# Designing an antibody Fv against a cupin domain protein

The target is an (S)-ureidoglycine aminohydrolase cupin domain-containing protein from Pseudomonadota.

Target sequence: MLPALLNQTAPELQPWGTPEDIGAETLEGPIAVAGLLVLGTPETAISAGYYSATRGRYRVVYPFHEHATVLEGRVTITATATGRSVTYGPGDSWVITRGEELIWSIETDIVRKFYFATTGDL

Starting Fv, with heavy (H:) and light (L:) chains each numbered sequentially: VH: QVQLQQSGAELVKPGASVKLSCTPSGFDILLHYMQWVKQRPEQGLEWIGRINAIRRKTKYDPKFQGKATITADTSSNTAYLQLSSLTSEDTAVYYCASSPFGSGGIRGFEYWGQGTTVTVSS VL: DIEMTQSPSSLGVSVGEKVTMSCKSSQNLLSEVTNIYYLAWYQQKPGQSPKLLIYWASTRESGVPDRFTGTGSGTDFTLTISSVKAEDLAVYYCQQSLQLPYTFGAGTKLELK

Backbone model:
Amino acid sequence: MLPALLNQTAPELQPWGTPEDIGAETLEGPIAVAGLLVLGTPETAISAGYYSATRGRYRVVYPFHEHATVLEGRVTITATATGRSVTYGPGDSWVITRGEELIWSIETDIVRKFYFATTGDL
Amino acid sequence: QVQLQQSGAELVKPGASVKLSCTPSGFDILLHYMQWVKQRPEQGLEWIGRINAIRRKTKYDPKFQGKATITADTSSNTAYLQLSSLTSEDTAVYYCASSPFGSGGIRGFEYWGQGTTVTVSS
Amino acid sequence: DIEMTQSPSSLGVSVGEKVTMSCKSSQNLLSEVTNIYYLAWYQQKPGQSPKLLIYWASTRESGVPDRFTGTGSGTDFTLTISSVKAEDLAVYYCQQSLQLPYTFGAGTKLELK
């Protein structure tokens, strides 16, 4: 059992670089991203962990299906195909499917999420 | 076990084109930057470019723009390097390499193919 | 482009010796956004493809023996092999990935005396 609690101090995250270092594209930066895997590796089809990004905007095409919950901060995620935007804060969750092109707009100094991802069918 | 299998050696005439392939096993190319590197005898390593297959985006060293075309076919899990208008300066070993980005940041070129020798003979 | 300068170009050693080789970049490889030094070291044995040894200047890739150590900051980086084995005979390349295009040093060839 690997808990992620809203009212608990998060584990220390490791630097993951820039949005480009995770396969995305910075639109308004600079942005630092960080994370900690608690399940899987960068190569595995299934993974789970923590992720953070600092204030800015970046474009991503999701390489996996993801369920995530925001733990801290606020992010607006826009689907480029439709223009639909949703703003997520602590306790809010999403499902994003593999191949969706999205714009992340980080509205606070940092946003942090707990996520589960897979390249398989859900 | 991760392996990158490259296509066989090529002996070609000046002015021709050649298309090299790189097929990973053990990972999905949509989770990696697929990189191409040139090595001429006694001249070391030159980065040619990379493809982000999920975003359908390529980046090249400007020295290889117009010379090199990098593509990917996700149905066959294969990346390609096409070299056009071949000259004797294109005689080299060409490596594919990969950098995972699906879960975690880029660390370097973690996996390398065995290399493909291209010989351009007048 | 960031130029990468390696020295020496070749180095003769005996088994068991400590070896140090240098890599210098034409500009600082630290990203102040990420606090990462985007510097990697690769080993290429004769007839083989390169193998990643060290990334982010000082972090060993999984499976790389403890005798390989990367150090350095700013523009100056060092690869050290604490006790050379015969299997370490190779060319060693440094590489920056701070900005495109990615660039490699010319290599340091390690050979037995």

All structures and outcomes here are computed predictions, not experimental measurements.

## Candidate 1: H:D28S

After H:D28S, the binder is predicted to show a large loss in affinity relative to the starting design, our first incumbent. H:D28, in CDR-H1, forms a salt bridge with R98 of the target (target residues carry no prefix). Serine is shorter and uncharged, and the candidate has no reliable docked position. The charge pair plausibly helps anchor the starting design, which remains the incumbent.

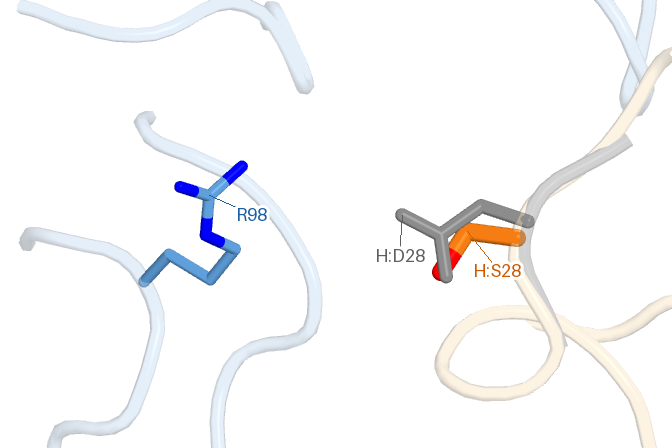
H:D28S beside target R98, with the old side chain in gray, the new one in orange and the target in blue. These views use one predicted model apiece and draw its polar contacts as dashes; a bond that most other predictions lack is treated as absent in the text.

## Candidate 2: L:I36F

L:I36F appears inconsequential for predicted binding. In CDR-L1, isoleucine and phenylalanine both rest against target P15, whose ring suits a nonpolar partner. Nearby, L:V33 trades I31 for T18, while H:F27 picks up E43. The larger side chain seems to fit without adding anything useful, so the incumbent keeps isoleucine.

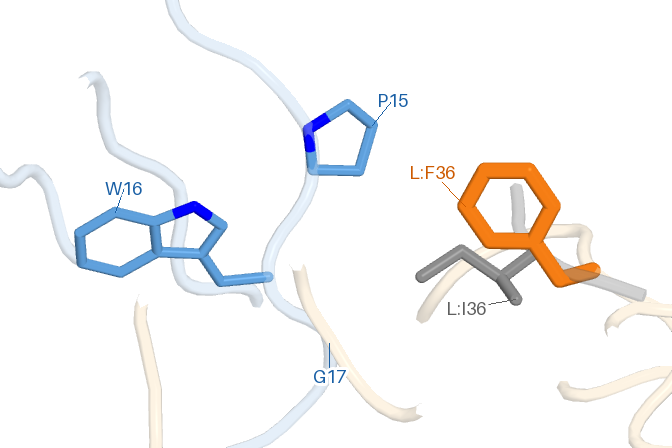
L:I36F with target P15, W16 and G17.

## Candidate 3: H:I54T + H:G102E

With H:I54T + H:G102E, the binder is predicted to bind the target far less tightly. In the incumbent, H:I54 of CDR-H2 lies against V61, and H:G102 of CDR-H3 only grazes P42. The candidate cannot be placed on the target with confidence.

Threonine makes a hydrophobic contact more polar, and glutamate brings a charge beside a proline and near the acidic E43. Either could be costly, and a paired change cannot tell us which. Neither is kept.

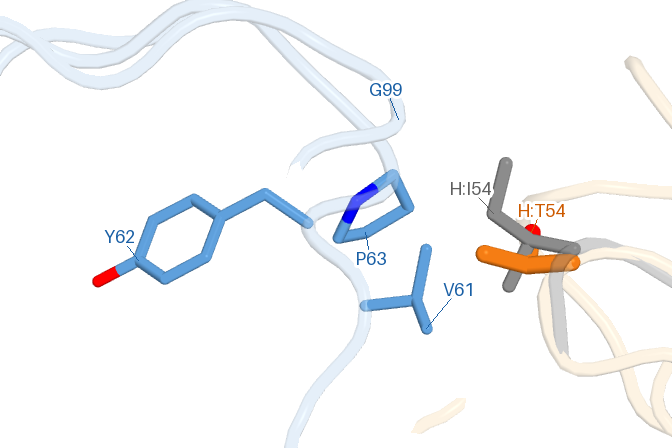
H:I54T, laid onto the incumbent's pose, with target V61, Y62, P63 and G99.

## Candidate 4: L:T34R

After L:T34R, the model predicts a large drop in affinity relative to the incumbent. L:T34 in CDR-L1 sits against G17, and the arginine variant yields no dependable pose. Because glycine has no side chain, its partner comes close to the target's backbone. A long, charged residue probably fits such a spot poorly, and threonine stays.

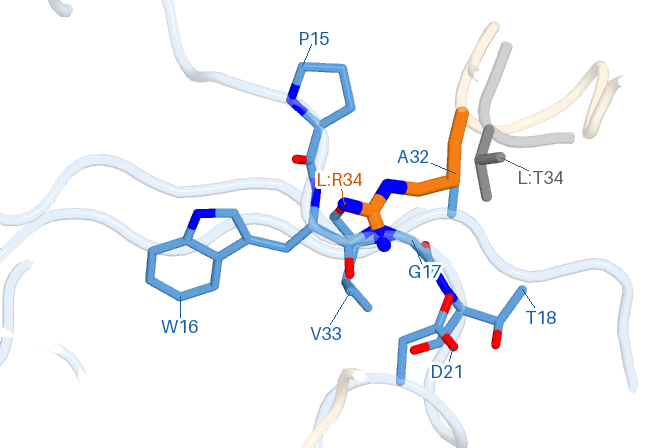
L:T34R, laid onto the incumbent's pose, with target residues including P15, G17, T18 and D21.

## Candidate 5: H:G105N

H:G105N appears strongly detrimental to predicted binding. This CDR-H3 glycine brushes W16, D21 and I22, and with asparagine the model finds no convincing complex. Glycine takes up little room and allows backbone angles that most residues resist, so the mutation may crowd the target or distort the loop. The incumbent stands.

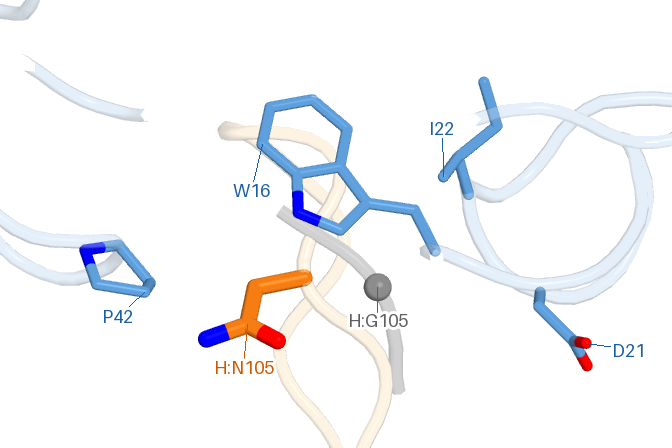
H:G105N with target W16, D21, I22 and P42.

## Candidate 6: H:G104D

With H:G104D, the binder is expected to hold the target less tightly. The glycine makes glancing contact with W16, whereas the aspartate just reaches P30 in a different binding pose. Since the pose changes, no single contact explains the loss. This part of CDR-H3 may need glycine's flexibility, or may tolerate charge poorly. The mutation is dropped.

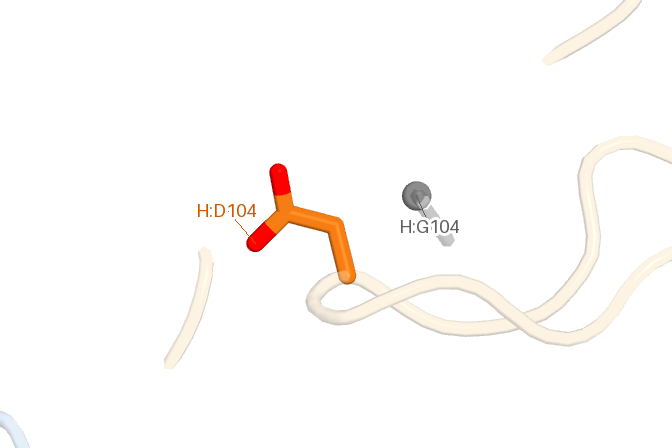
H:G104D, with the incumbent laid onto the new pose and no target residue near enough to draw.

## Candidate 7: H:L30D

After H:L30D, the binder is predicted to suffer a large loss in affinity. H:L30 in CDR-H1 leans against R98. An aspartate might seem a natural partner for arginine, yet the candidate has no trustworthy pose.

Arginine also offers a nonpolar stem, which leucine can cover and aspartate cannot. The new charge may also repel the nearby H:D28. The incumbent is unchanged.

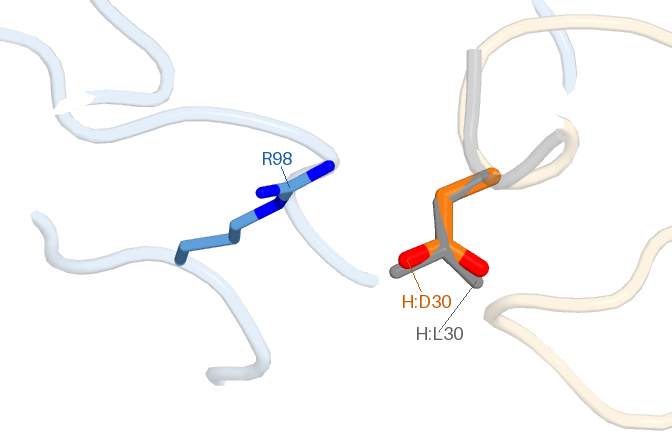
H:L30D, laid onto the incumbent's pose, beside target R98.

## Candidate 8: H:Y33N + H:S103M

H:Y33N + H:S103M appears highly detrimental to binding in the model. H:Y33 of CDR-H1 hydrogen bonds to the backbone of E20 and lies over G23, while H:S103 of CDR-H3 touches P42. No reliable complex emerges for the pair.

Asparagine lacks tyrosine's reach and flat surface, and methionine adds bulk to the loop. We cannot separate these effects, and neither mutation is carried forward.

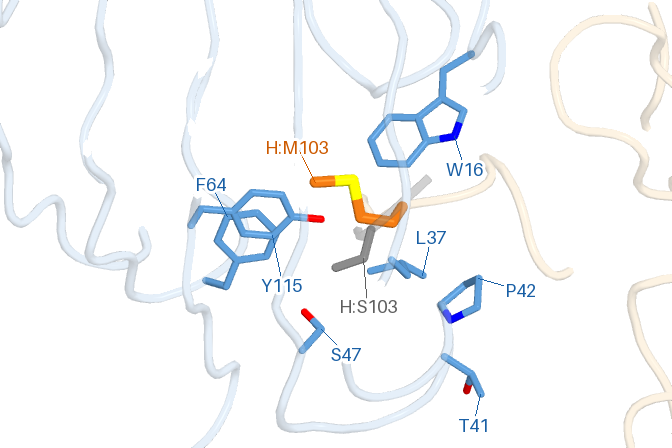
H:S103M with target residues including L37, P42, S47 and Y115.

## Candidate 9: H:G102M

With H:G102M, the binder is predicted to bind the target more tightly. Where glycine only skims P42, methionine reaches F64 and T119. Its neighbor H:S103 gains a hydrogen bond to Y115, although H:L30 leaves R98 and H:Y111 loses its packing against E43.

A flexible, nonpolar side chain suits an aromatic partner such as F64, and it probably fills space that glycine leaves empty. The glutamate of candidate 3 has similar reach but very different chemistry, though it is never tested alone. This candidate becomes the incumbent.

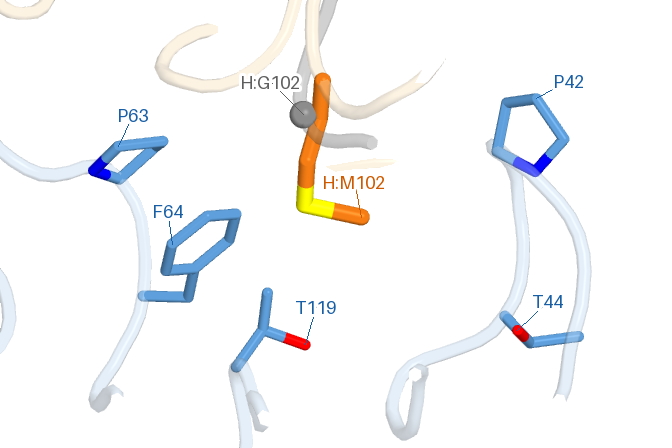
H:G102M with target P42, T44, P63, F64 and T119.

## Candidate 10: H:S103R

After H:S103R, the binder shows approximate parity with the incumbent in predicted affinity. Serine now contacts L37 and hydrogen bonds to Y115. Arginine gives up that bond, lies against L37, P42 and S47, and hydrogen bonds to S47 and to the backbone of T41, P42 and T44. Elsewhere, H:K57 forms a salt bridge with E25, and H:Y111 regains its packing against E43.

A richer network need not raise the predicted affinity. The cost of stripping water from arginine and fixing its long side chain may cancel the gains. Serine stays.

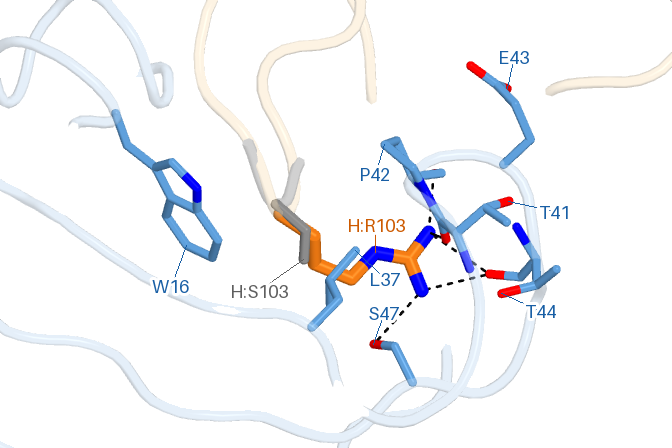
H:S103R with target residues including L37, T41, P42, T44 and S47.

## Candidate 11: L:L100P

L:L100P appears detrimental to predicted binding. Neither residue at this CDR-L3 position makes steady contact with the target, so the effect is presumably indirect. H:I54 loses P63, H:M102 loses T119 and H:S103 loses its bond to Y115, while H:V2 and H:Y111 gain packing against E43.

Proline restricts the backbone, and here it directly precedes another proline. A reshaped CDR-L3 could shift the neighboring heavy-chain loops. The incumbent is retained.

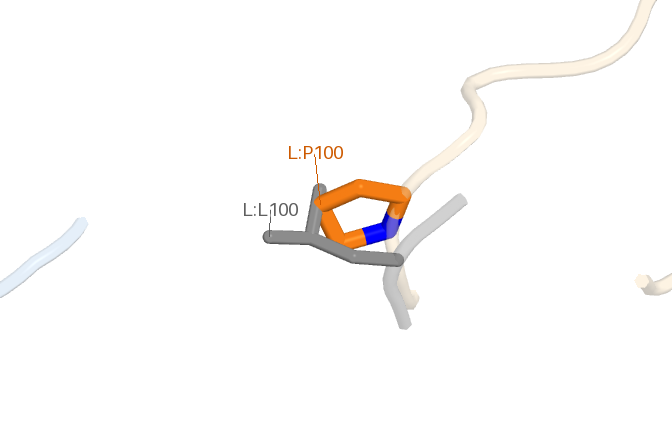
L:L100P, with no target residue near enough to draw.

## Candidate 12: H:Y111Q + L:T34R

With H:Y111Q + L:T34R, the binder is expected to bind much less tightly. In the incumbent, H:Y111 of CDR-H3 hydrogen bonds to E43, and L:T34 meets G17 and T18. The candidate does not settle into a credible pose.

L:T34R has a similar effect alone in candidate 4, so it could account for this result. We therefore learn little about glutamine at H:111. Both mutations are discarded.

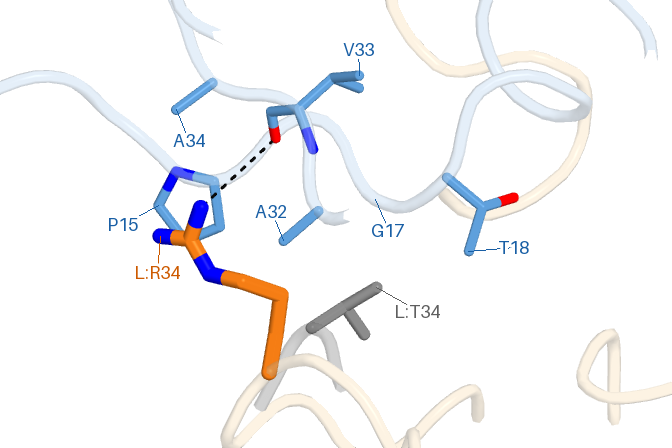
L:T34R with target residues including P15, G17, T18 and A32.

## Candidate 13: H:I54V

After H:I54V, the binder is predicted to lose affinity relative to the incumbent. Valine touches V61 and P63 just as isoleucine does. Elsewhere, H:M102 loses T119, while H:F27 and H:Y111 settle against E43 and H:P100 against P42.

These contacts do not clearly explain the loss. Valine is one carbon smaller and may fill the hydrophobic patch less completely, a shortcoming that the threonine of candidate 3 would share. Isoleucine stays.

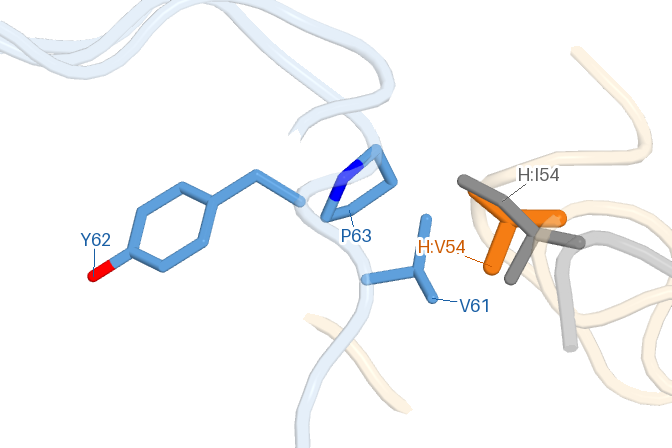
H:I54V with target V61, Y62 and P63.

## Candidate 14: H:I106T

H:I106T appears strongly beneficial to predicted binding. In CDR-H3, isoleucine lies against D21 and shares a backbone-to-backbone hydrogen bond with it. Threonine keeps the contact but not the bond. H:V2 and H:F27 now reach E43, and H:L31 reaches F64. Meanwhile, H:R55 loses its packing against E25, H:M102 loses T119, and the salt bridge between H:D28 and R98 disappears.

The contacts alone do not account for so large a gain. A smaller, polar residue may sit more comfortably beside the acidic D21 and let the interface resettle. Notice also that the salt bridge from candidate 1 seems dispensable in this setting. This candidate is the new incumbent.

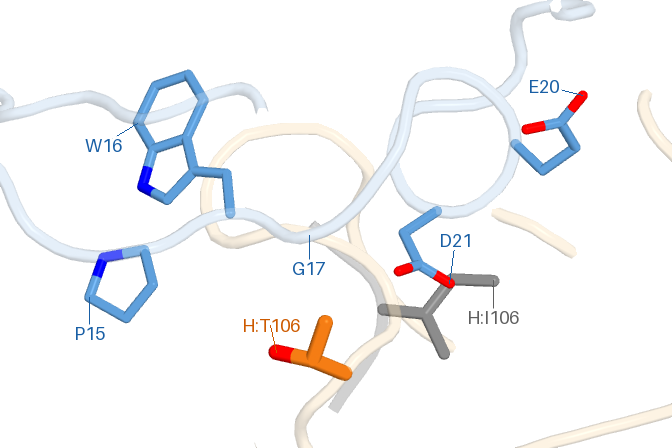
H:I106T with target P15, W16, G17, E20 and D21.

## Candidate 15: H:R56G + L:T34V

With H:R56G + L:T34V, the binder is predicted to grip the target more tightly. Position H:56 in CDR-H2 has no lasting target contact before or after, and valine at L:34 rests against G17 as threonine does. H:I54 gains G99 and L:Y38 gains packing against D21, while H:L31 loses P63.

Valine keeps threonine's compact shape but replaces its hydroxyl with a methyl group, which may suit a close fit that arginine does not. Glycine could let CDR-H2 relax toward the target. Neither mutation is isolated, so the credit belongs to the pair, and both enter the incumbent.

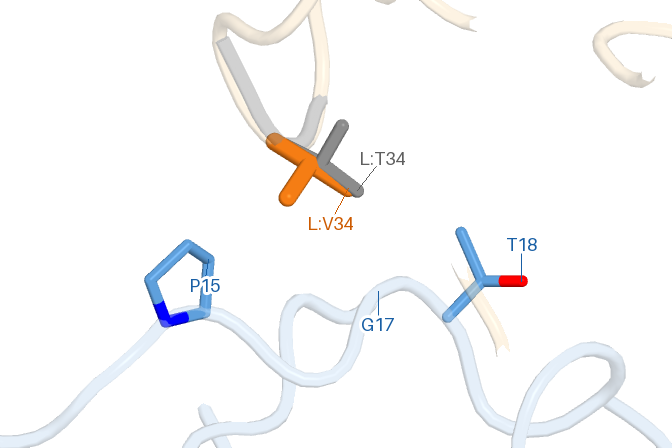
L:T34V with target P15, G17 and T18.

## Candidate 16: H:Y33K

After H:Y33K, the model predicts a loss in affinity relative to the incumbent. Tyrosine's hydrogen bond to the E20 backbone and its contact with G23 give way to a lysine hydrogen bond with the D21 backbone. H:H32 gains E43, and H:I54 loses G99.

Despite the acidic neighborhood, lysine forms no salt bridge. The flat ring over G23 probably matters, which would also fit the asparagine result in candidate 8. Tyrosine is kept.

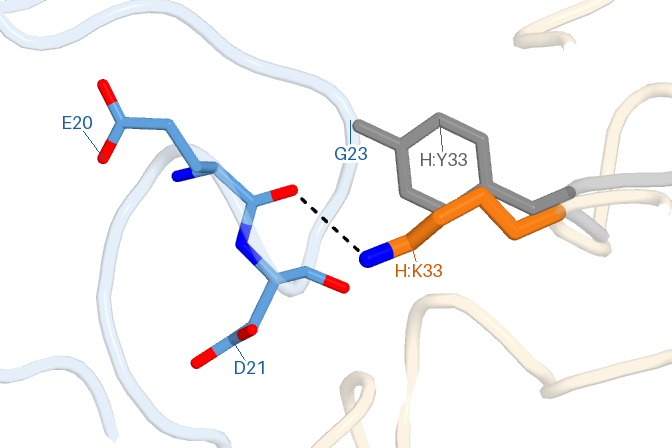
H:Y33K with target E20, D21 and G23.

## The resulting design

The best design is candidate 15, which carries H:R56G + H:G102M + H:I106T + L:T34V. It is predicted to bind far more tightly than the starting Fv, with a confidently modelled interface.

Final sequence: VH: QVQLQQSGAELVKPGASVKLSCTPSGFDILLHYMQWVKQRPEQGLEWIGRINAIRGKTKYDPKFQGKATITADTSSNTAYLQLSSLTSEDTAVYYCASSPFMSGGTRGFEYWGQGTTVTVSS VL: DIEMTQSPSSLGVSVGEKVTMSCKSSQNLLSEVVNIYYLAWYQQKPGQSPKLLIYWASTRESGVPDRFTGTGSGTDFTLTISSVKAEDLAVYYCQQSLQLPYTFGAGTKLELK

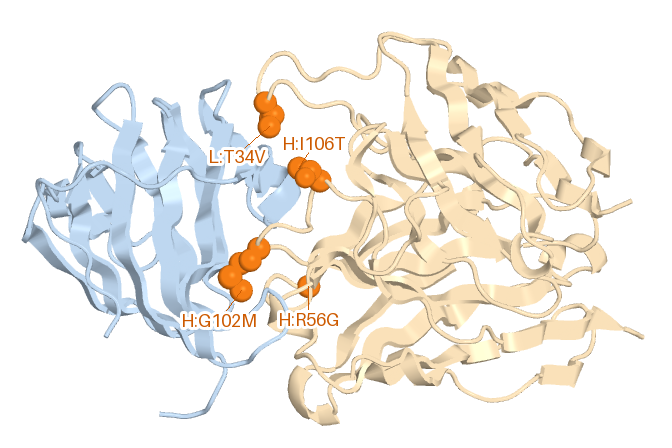
The final complex, with the target in pale blue, the binder in pale orange and the side chains that differ from the start as orange spheres.

## What this target wants from a binder

Around target E20 to G23, the predictions favor aromatic surfaces and uncharged hydrogen-bonding groups. H:Y33 and H:N52 bond to the backbone, H:F101 covers I22 and G23, and L:Y38 bonds to D21. Beside D21, threonine is strongly preferred to isoleucine at H:106.

The nonpolar surfaces call for hydrophobic side chains of sufficient size. Isoleucine at H:54 covers V61, P63 and G99, and H:L31 meets F64 and T119. Methionine is favored over glycine at H:102, where it finally rests against W16 and P42. On the light chain, the predictions support a compact residue at L:34 against G17, and either isoleucine or phenylalanine at L:36 against P15.

Other polar contacts in the final model include the H:R55 salt bridge with E25 and the H:Y111 hydrogen bond to E43, though neither is tested alone. Position H:103 accepts serine or arginine about equally.

The predictions argue against arginine at L:34, lysine at H:33, a smaller residue at H:54 and proline at L:100. They also favor keeping the glycines at H:104 and H:105. Serine at H:28 and aspartate at H:30 are both disfavored in the starting design, even though the final interface no longer includes R98. Overall, the predictions favor a close fit and well-matched polarity over added charge or extra hydrogen bonds.